Target, a peptidyl-prolyl cis-trans isomerase from Verrucomicrobiota: MSRHVVSFHYTLRDPSGQVLDMSGGSEPVSYLEGSGQIIDGLDEQLRGVAAGTKTRVVVPAEKAYGVPDAAMIHKLPRSQIPFEGELKVGDRFQTEPDPGAPVVTIAAVDGDEVTLDANHPLAGVDLTFDVEIVAVRAATEEELAHGHAHGGDGHSHGQGEGECGCGGGGQCSSDK

Starting binder, a nanobody: EVQLVESGGGLVQAGGSLRLSCVASGIGIMFYNMAWYRQPPGNERDWVATIFLLETNYADSVKGRFTVSRDNAKNTLYLQMNSLEPEDTATYYCWDTGRRIWGQGTLVTVSS

This is the structural model for those sequences.
Amino acid sequence: MSRHVVSFHYTLRDPSGQVLDMSGGSEPVSYLEGSGQIIDGLDEQLRGVAAGTKTRVVVPAEKAYGVPDAAMIHKLPRSQIPFEGELKVGDRFQTEPDPGAPVVTIAAVDGDEVTLDANHPLAGVDLTFDVEIVAVRAATEEELAHGHAHGGDGHSHGQGEGECGCGGGGQCSSDK
Amino acid sequence: EVQLVESGGGLVQAGGSLRLSCVASGIGIMFYNMAWYRQPPGNERDWVATIFLLETNYADSVKGRFTVSRDNAKNTLYLQMNSLEPEDTATYYCWDTGRRIWGQGTLVTVSS
Repeated sequence: MSRHVVSFHYTLRDPSGQVLDMSGGSEPVSYLEGSGQIIDGLDEQLRGVAAGTKTRVVVPAEKAYGVPDAAMIHKLPRSQIPFEGELKVGDRFQTEPDPGAPVVTIAAVDGDEVTLDANHPLAGVDLTFDVEIVAVRAATEEELAHGHAHGGDGHSHGQGEGECGCGGGGQCSSDK
Repeated sequence: EVQLVESGGGLVQAGGSLRLSCVASGIGIMFYNMAWYRQPPGNERDWVATIFLLETNYADSVKGRFTVSRDNAKNTLYLQMNSLEPEDTATYYCWDTGRRIWGQGTLVTVSS
């Protein structure tokens, strides 16, 4: 598997054609092939696509944010939800104060019955990307060692800037 | 090998503003549910704001004062904090919800 850094612009839509996200401004976004920096289904479909290509990519839900799990949907009486104030569809809250606790979405409020959905908001949704490939280049030895793309002009400010984002576990900058 | 590194914290007087940054390495953030949490001294971490694609959500205590945003090309998540109050004093953490990764935190102290 050749390892390239791909730079691209995108517009992401749901099946109804509604725009869910787009690359911002004039700056493309970059990723290292096979790194997990983008959704796996998109990474797979952009392999070997040449710079200058404009294409539409459909990523099925199972290769995007996954299929919904009915076990993650719960219907409860309002009295069993430990949250003060009015609950509105689309509101999000954690079931416990623990920072790692799951976040759930209010999927429905029907009288006293509240439907809670702990699925990813786009579970079950096929994604359509309109993509323009801006550049494709070989990954540098540093990028391969780190497992991610470095921004296209990350070195334009000169040598010697402190490096962060190296080891796993997120402690690079705190080692001082 | 994923890292989230927060910066921009510091000492600020009540009514002031700060912008926090969270730079991601080893992952892209553009398609993932990202959040800010804060931990006041001696307390548990509280949710502050979430961003996913074009959607943002905020805790009631910060609505209208805080804005979450991101710059996908710089792989950076931001929290703009305006009209700061002493109760906003906390260590602020960046959180990747789907991959369950915490940043190291940046301290914000708001004095009267």

In the starting model, the binder's CDR1 placed Phe31 in a hydrophobic pocket formed by the target's Tyr10, Ile38, Ile39, Leu42 and Phe129. CDR2 covered neighbouring patches around target Leu20 and His120, while framework residues reached Tyr10, Asp21, Gln94 and Pro99. Numbering is sequential along each chain, and "the baseline" means the best design up to that point. All structures and binding effects here were computed rather than measured, and could be mistaken.

## Variant 1: Y58L+G98D+R99K

Predicted binding with Y58L+G98D+R99K improved, making this the baseline. In CDR3, Gly98 had no stable contact, whereas Asp98 hydrogen-bonded to target His120. Lys99 only brushed target Gly36, as the arginine had, and CDR2 position 58 stayed off the interface. Binder Ser25 also settled against target His148. The new hydrogen bond was a tempting explanation, but this variant did not isolate it.

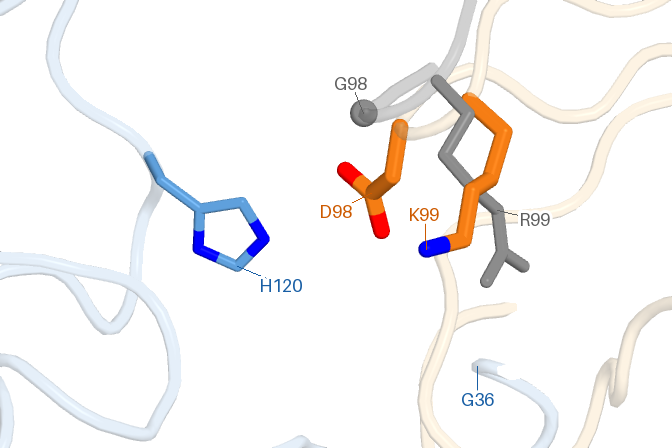
R99K and G98D near target Gly36 and His120, with old side chains gray, new ones orange and target residues blue. These views use one predicted model apiece and draw its polar contacts as dashes; the text counts only contacts that most of the models share.

## Variant 2: F31L+L54Y+E55R

With F31L+L54Y+E55R on the binder, predicted affinity fell far below the baseline, and no reliable pose emerged. Phe31 had filled the pocket, Leu54 had lain against target Leu20 and Asp21, and Glu55 had grazed target Arg92. A smaller pocket residue, a bulkier CDR2 residue and a positive charge near an arginine were all plausible liabilities.

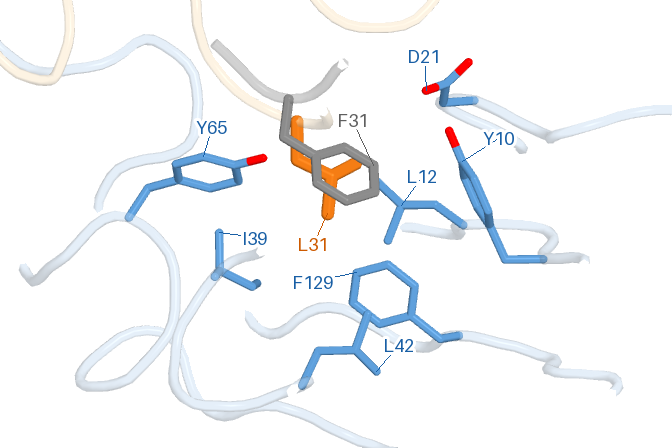
F31L with target Tyr10, Ile39, Leu42, Tyr65 and Phe129.

## Variant 3: F31M+F52Y+L53Q+R100K

Versus the baseline, F31M+F52Y+L53Q+R100K was predicted to be a much weaker binder, with no dependable placement. In CDR2, Phe52 had rested on target Tyr65, His120 and Leu122, and Leu53 on Leu12, Leu20 and Asp21. Making both more polar while removing the Phe31 ring may have undermined the hydrophobic core. CDR3's Arg100, which had hydrogen-bonded to the backbone of target Gly100, changed too.

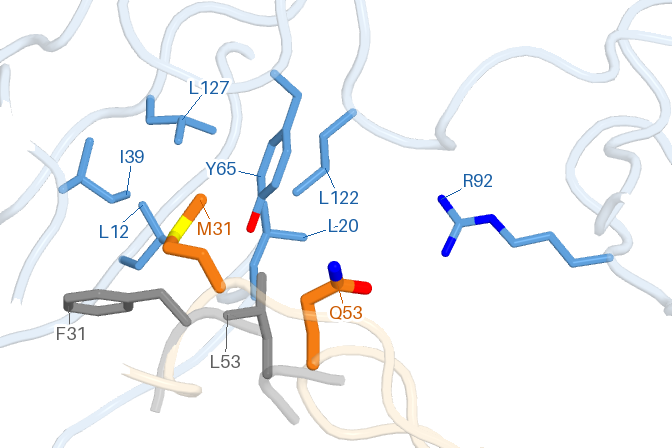
F31M and L53Q with target Leu12, Leu20, Ile39 and Tyr65.

## Variant 4: G26L+G28Q+F52T+L53E

The G26L+G28Q+F52T+L53E mutations severely compromised predicted affinity and left the pose uncertain. Both CDR1 glycines had sat lightly against target Gln37, where larger residues might not fit. Thr52 offered much less surface than phenylalanine, and Glu53 put a negative charge where leucine had met target leucines and the acidic Asp21.

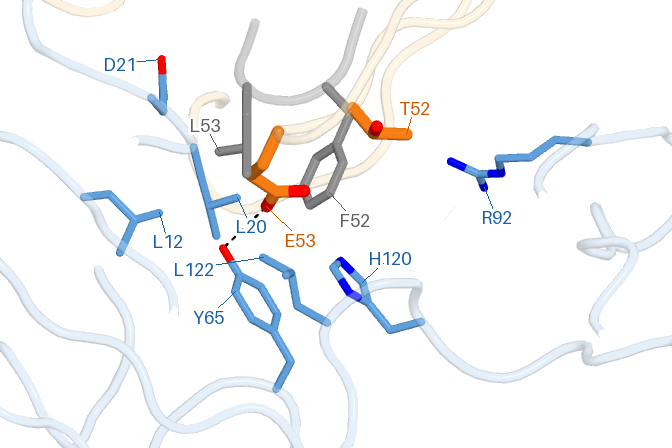
L53E and F52T with target Leu12, Leu20, Asp21, Tyr65 and His120.

## Variant 5: G28L+F31I+E55Q+W95M

Modelled binding with G28L+F31I+E55Q+W95M worsened sharply, and the complex could not be placed with confidence. Gly28, Glu55 and CDR3's Trp95 had made only glancing contacts, with target Gln37, Arg92 and Pro99 respectively. That left Phe31 as my main suspect, since branched isoleucine is a poor match for a flat ring.

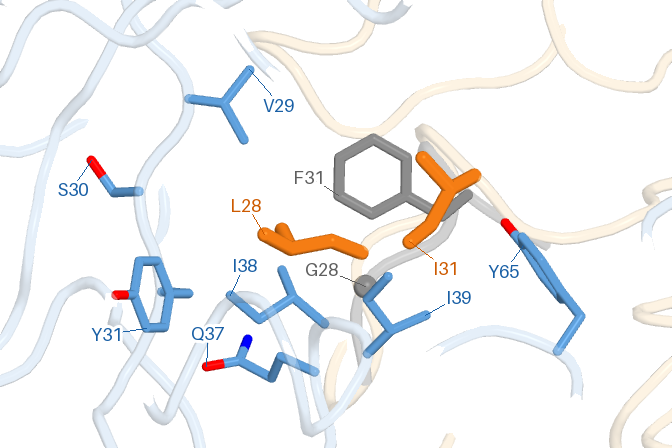
F31I and G28L with target Gln37, Ile38, Ile39 and Tyr65.

## Variant 6: F31P+F52L+W95T+R100I

F31P+F52L+W95T+R100I decreased predicted affinity drastically, giving no trustworthy pose. Besides filling the pocket, Phe31 had hydrogen-bonded to target Tyr65 through its backbone, and proline both lacks the ring and restricts the backbone. The variant also gave up the aromatics at 52 and 95 and the arginine that had reached target Gly100, so the blame could not be divided.

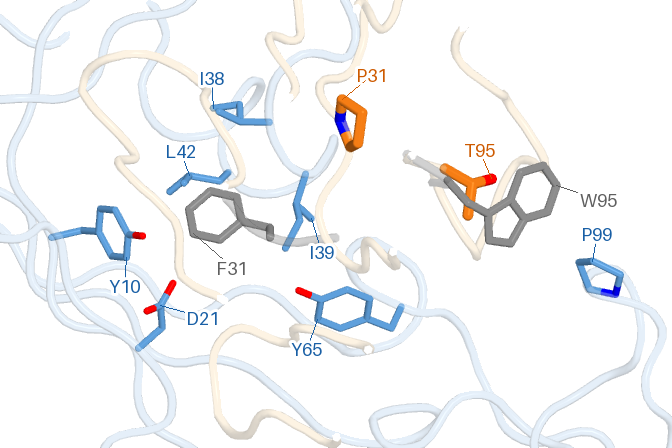
F31P and W95T laid onto the baseline pose, with target Tyr10, Ile39, Tyr65 and Pro99.

## Variant 7: D98N

Versus the baseline, D98N was predicted to be about an equally good binder, and Asp98 was kept. The neutral amide lost the hydrogen bond to target His120, the pose shifted, and binder Ser25 left target His148. Both contacts gained in variant 1 therefore looked dispensable, leaving that improvement without a clear explanation.

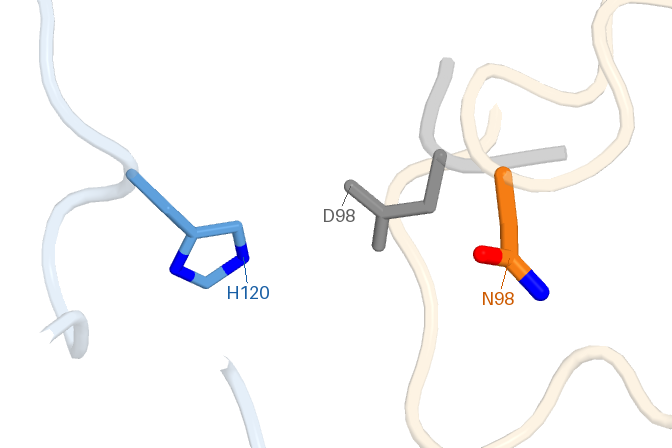
D98N beside target His120.

## Variant 8: I27N+M30T+W95I+R100S

The I27N+M30T+W95I+R100S mutations cut predicted affinity heavily, and no convincing pose remained. In CDR1, Met30 had lain across target Tyr10 and Val29, which a short threonine would struggle to span, and Ile27 had skimmed Gln37. The CDR3 mutations shortened the side chains that had reached target Pro99 and Gly100. Keeping Phe31 and CDR2 intact was evidently not enough.

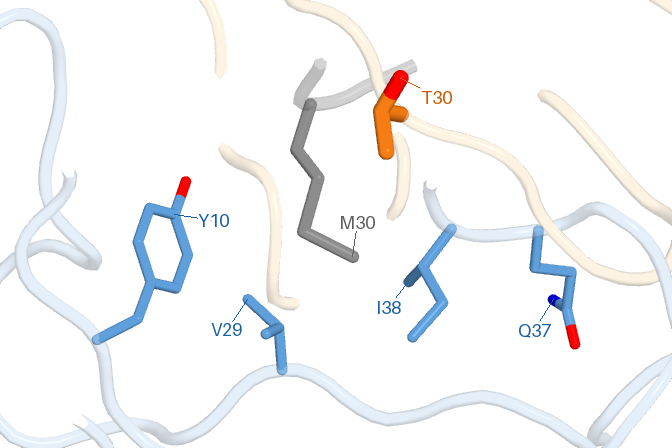
M30T laid onto the baseline pose, with target Tyr10, Val29, Gln37 and Ile38.

## Variant 9: G28A+Y32R+F52A+L53V

Computed binding with G28A+Y32R+F52A+L53V was far worse, with the pose unresolved. Gly28 and Tyr32 of CDR1 had only skirted the target's Gly36 to Ile39 loop. The likelier cost lay in CDR2, where alanine and valine removed much of the nonpolar surface that had covered target Leu122, Leu12 and Leu20.

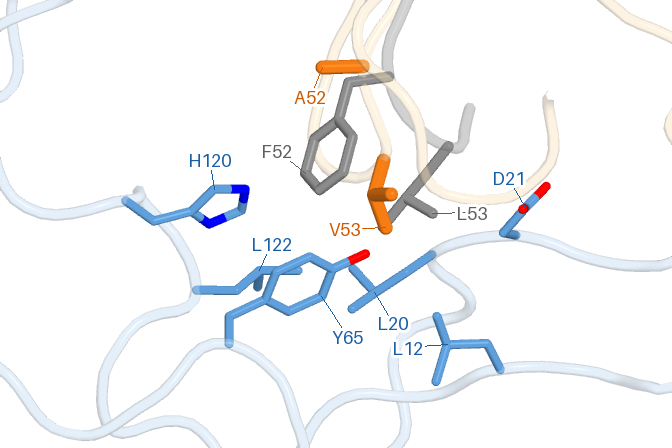
L53V and F52A with target Leu12, Leu20, Tyr65, His120 and Leu122.

## Variant 10: I27S

With I27S alone, predicted affinity dropped far below the baseline. Serine grazed target Gln37 just as isoleucine had, but the pose moved. Binder Leu54 lost its backbone hydrogen bond to target Leu20 and Ser25 left His148, while binder Phe52 and Asn57 picked up target Pro121 and Arg92. My inference is that Ile27 supported the shape of CDR1, which would explain why such a lightly contacting residue mattered.

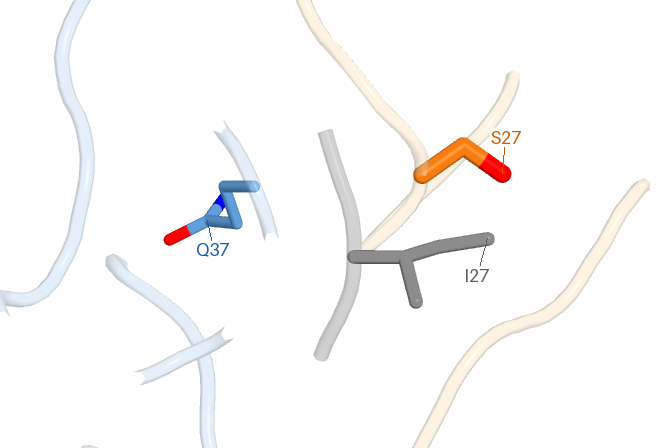
I27S beside target Gln37.

## Variant 11: G26Y

Versus the baseline, G26Y was expected to bind far more weakly, and it yielded no credible pose. Gly26 had been in slight contact with target Ser35, Gln37 and His148. Tyrosine may have been too large there, or CDR1 may have needed backbone angles that glycine adopts most easily.

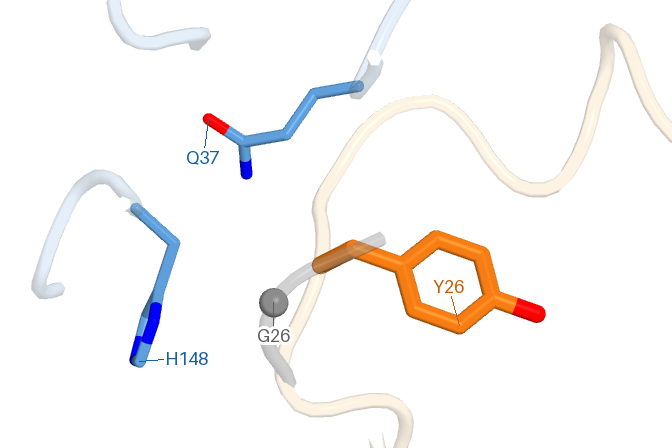
G26Y laid onto the baseline pose, with target Gln37 and His148.

## Variant 12: N33E

The N33E mutation boosted predicted affinity and was carried forward. Asn33, in CDR1, had no lasting target contact, but the longer, negatively charged glutamate formed a salt bridge with target Arg92. A contact between binder Ala73 and target Glu27 disappeared. With only one mutation involved, charge pairing was a reasonable explanation for the gain.

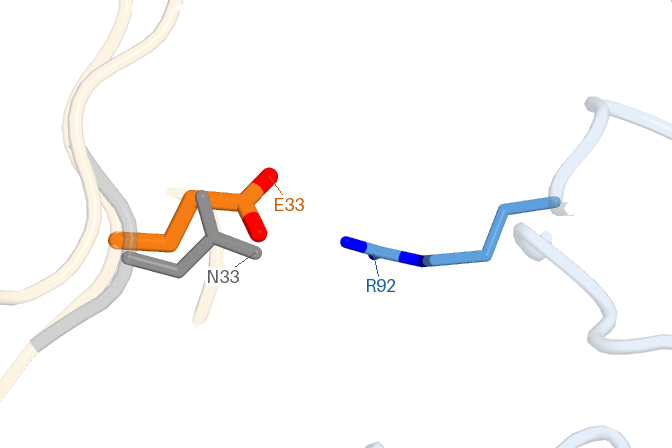
N33E beside target Arg92.

## Variant 13: F31Y+Y32I+E33I

Predicted binding with F31Y+Y32I+E33I deteriorated greatly, and no pose could be trusted. Tyr31 kept the ring but added a hydroxyl, potentially costly in a nonpolar pocket. Ile33 could not form the salt bridge to target Arg92, and Ile32 replaced a tyrosine that had brushed target Ile38 and Ile39. Tyrosine at 31 could not be judged separately.

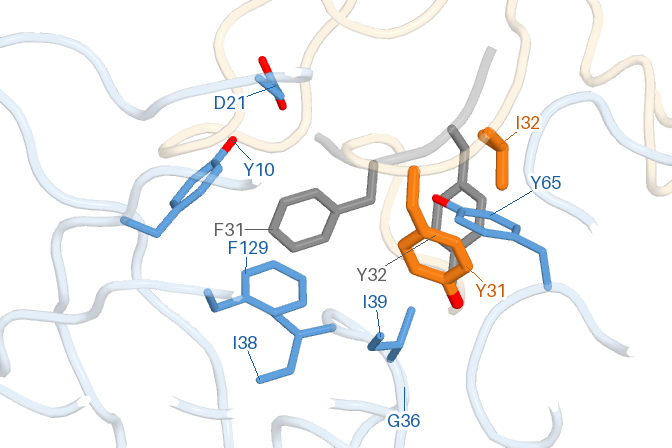
F31Y and Y32I with target Tyr10, Ile38, Ile39 and Phe129.

## Variant 14: G28S+Y32K+N57E+T97S

G28S+Y32K+N57E+T97S increased predicted affinity and became the baseline. Where Gly28 had only loose contacts, Ser28 nestled against target Gln37 and hydrogen-bonded to its backbone, a job suited to a small hydroxyl side chain. Lys32 brushed target Gly36 in place of Ile38 and Ile39. Positions 57 in CDR2 and 97 in CDR3 had no stable contacts before or after. Ser28 was the most visible change, though its contribution was not isolated.

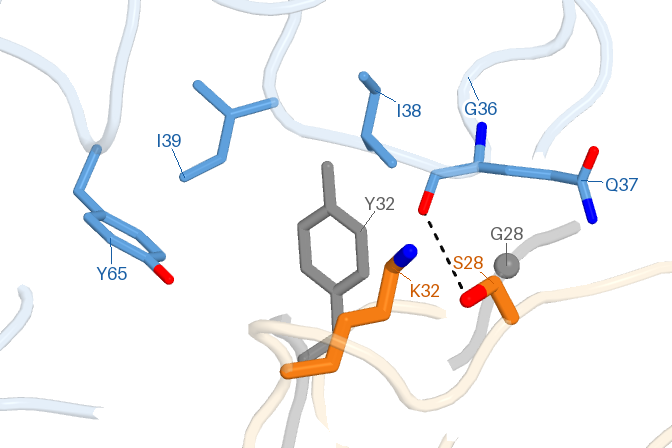
Y32K and G28S with target Gly36, Gln37, Ile38 and Ile39.

## Variant 15: E33L

Versus the baseline, E33L was predicted to be the weaker binder. By now Glu33 only grazed target Arg92, yet leucine lost even that and the pose shifted. Binder Glu55 formed a salt bridge with Arg92 instead, without making up the difference. An acidic residue at 33 seemed useful even without a tight ion pair.

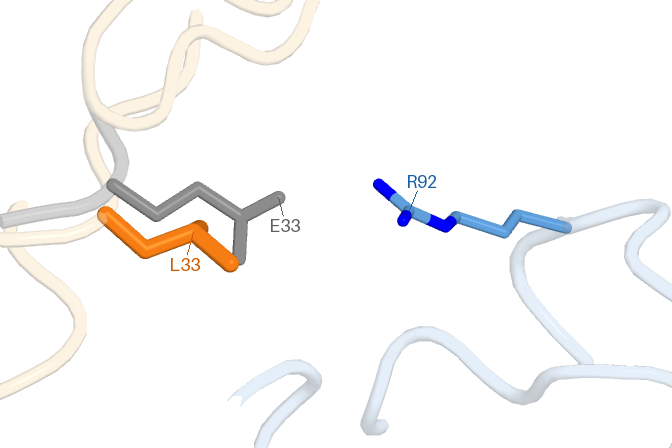
E33L beside target Arg92.

## Variant 16: F31L

The F31L mutation by itself badly compromised predicted affinity. Leucine kept the backbone hydrogen bond to target Tyr65 and still touched Ile39 and Phe129, but no longer packed against Tyr10, Ile38 or Leu42. Binder Met30 gained contacts with target Phe8 and Tyr10, which did not compensate. Hydrophobicity alone was apparently insufficient, and the pocket favored the ring's size and shape.

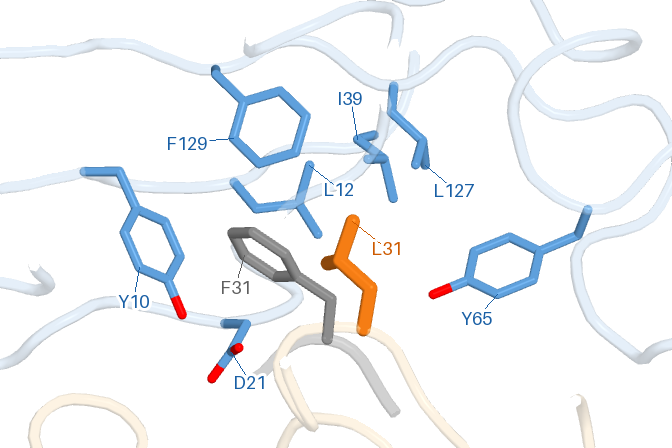
F31L with target Tyr10, Ile39, Tyr65 and Phe129.

## Variant 17: G26E+S28Y+F31I+L54S

Modelled binding with G26E+S28Y+F31I+L54S fell steeply, leaving no reliable pose. Ile31 removed the pocket ring, and Tyr28 put bulk where serine had fitted against target Gln37. Ser54 could in principle keep the backbone bond to target Leu20, but had little side chain to pack with. Glu26 replaced the glycine near target His148. Any of these could have contributed.

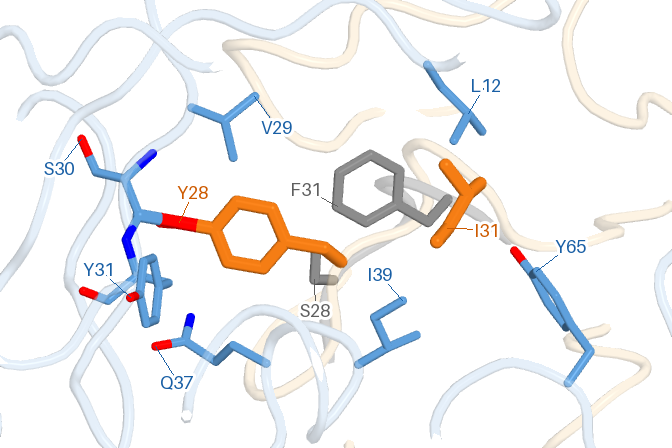
F31I and S28Y with target Val29, Gln37, Ile39 and Tyr65.

## Variant 18: G26S+F31M+E33R+F52M

With G26S+F31M+E33R+F52M, predicted affinity was far below the baseline, and the pose shifted. Met31 kept the backbone hydrogen bond and touched target Ile39, Tyr65 and Phe129, but missed Tyr10, Ile38 and Leu42, although binder Met30 picked up Tyr10. Met52 traded target Tyr65 for Pro121. Arg33 left target Arg92, as like charges might, and grazed His120 and Pro121, while Ser26 still brushed His148. Flexible methionines seemed poor stand-ins for the rings, though the charge reversal confounded that reading.

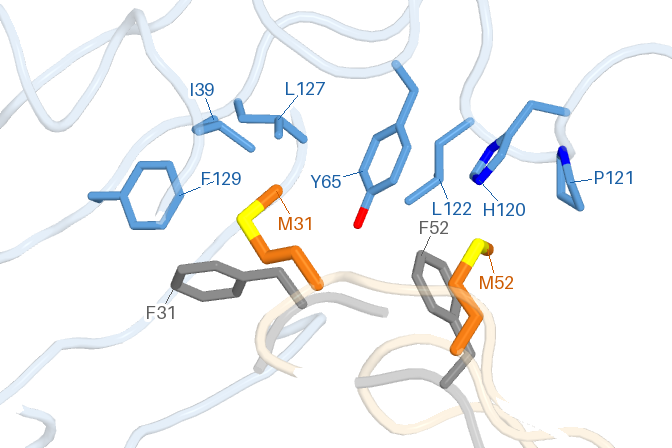
F31M and F52M with target Ile39, Tyr65, His120, Pro121, Leu122 and Phe129.

## The resulting design

The best design overall was variant 14, carrying G28S+Y32K+N33E+N57E+Y58L+T97S+G98D+R99K. It was predicted to bind far better than the start, with a confidently modelled interface.

Its sequence: EVQLVESGGGLVQAGGSLRLSCVASGISIMFKEMAWYRQPPGNERDWVATIFLLETELADSVKGRFTVSRDNAKNTLYLQMNSLEPEDTATYYCWDSDKRIWGQGTLVTVSS

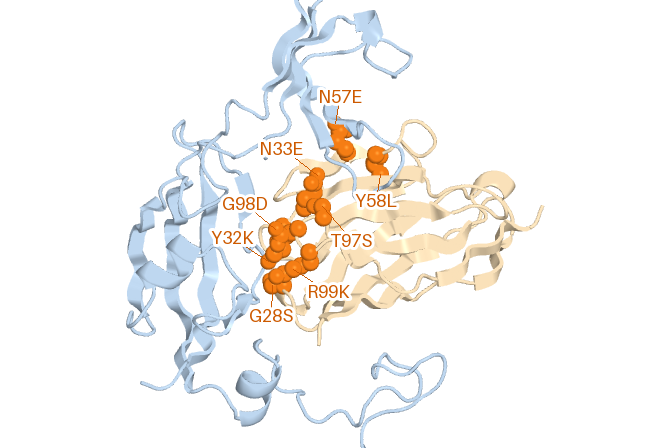
The final complex, with the target pale blue, the binder pale orange and side chains that differ from the start as orange spheres.

The predictions favored a binder built around Phe31, filling the target's Tyr10, Ile38, Ile39, Leu42 and Phe129 pocket while its backbone bonded to Tyr65. Around it they favored large nonpolar side chains: Met30 on target Val29, Phe52 on Tyr65, His120 and Leu122, and Leu53 and Leu54 on the Leu20 patch. Those positions were only mutated in combinations, so their individual importance was less certain. Binder Tyr37, Trp95 and Trp102 covered target Pro99, while Arg70 paired with target Asp21 and Asn72 hydrogen-bonded to Tyr10.

The predicted gains came at the rim, with an acidic residue at 33 near target Arg92 and, less conclusively, a small hydrogen-bonding serine at 28 against Gln37. Position 98 accepted either aspartate or asparagine. The predictions argued against replacing the ring at 31, shrinking the CDR2 hydrophobes or making them polar, and removing the acid at 33. They also disfavored a bulky residue in place of Gly26 or a small polar one in place of Ile27, however little those two appeared to touch the target.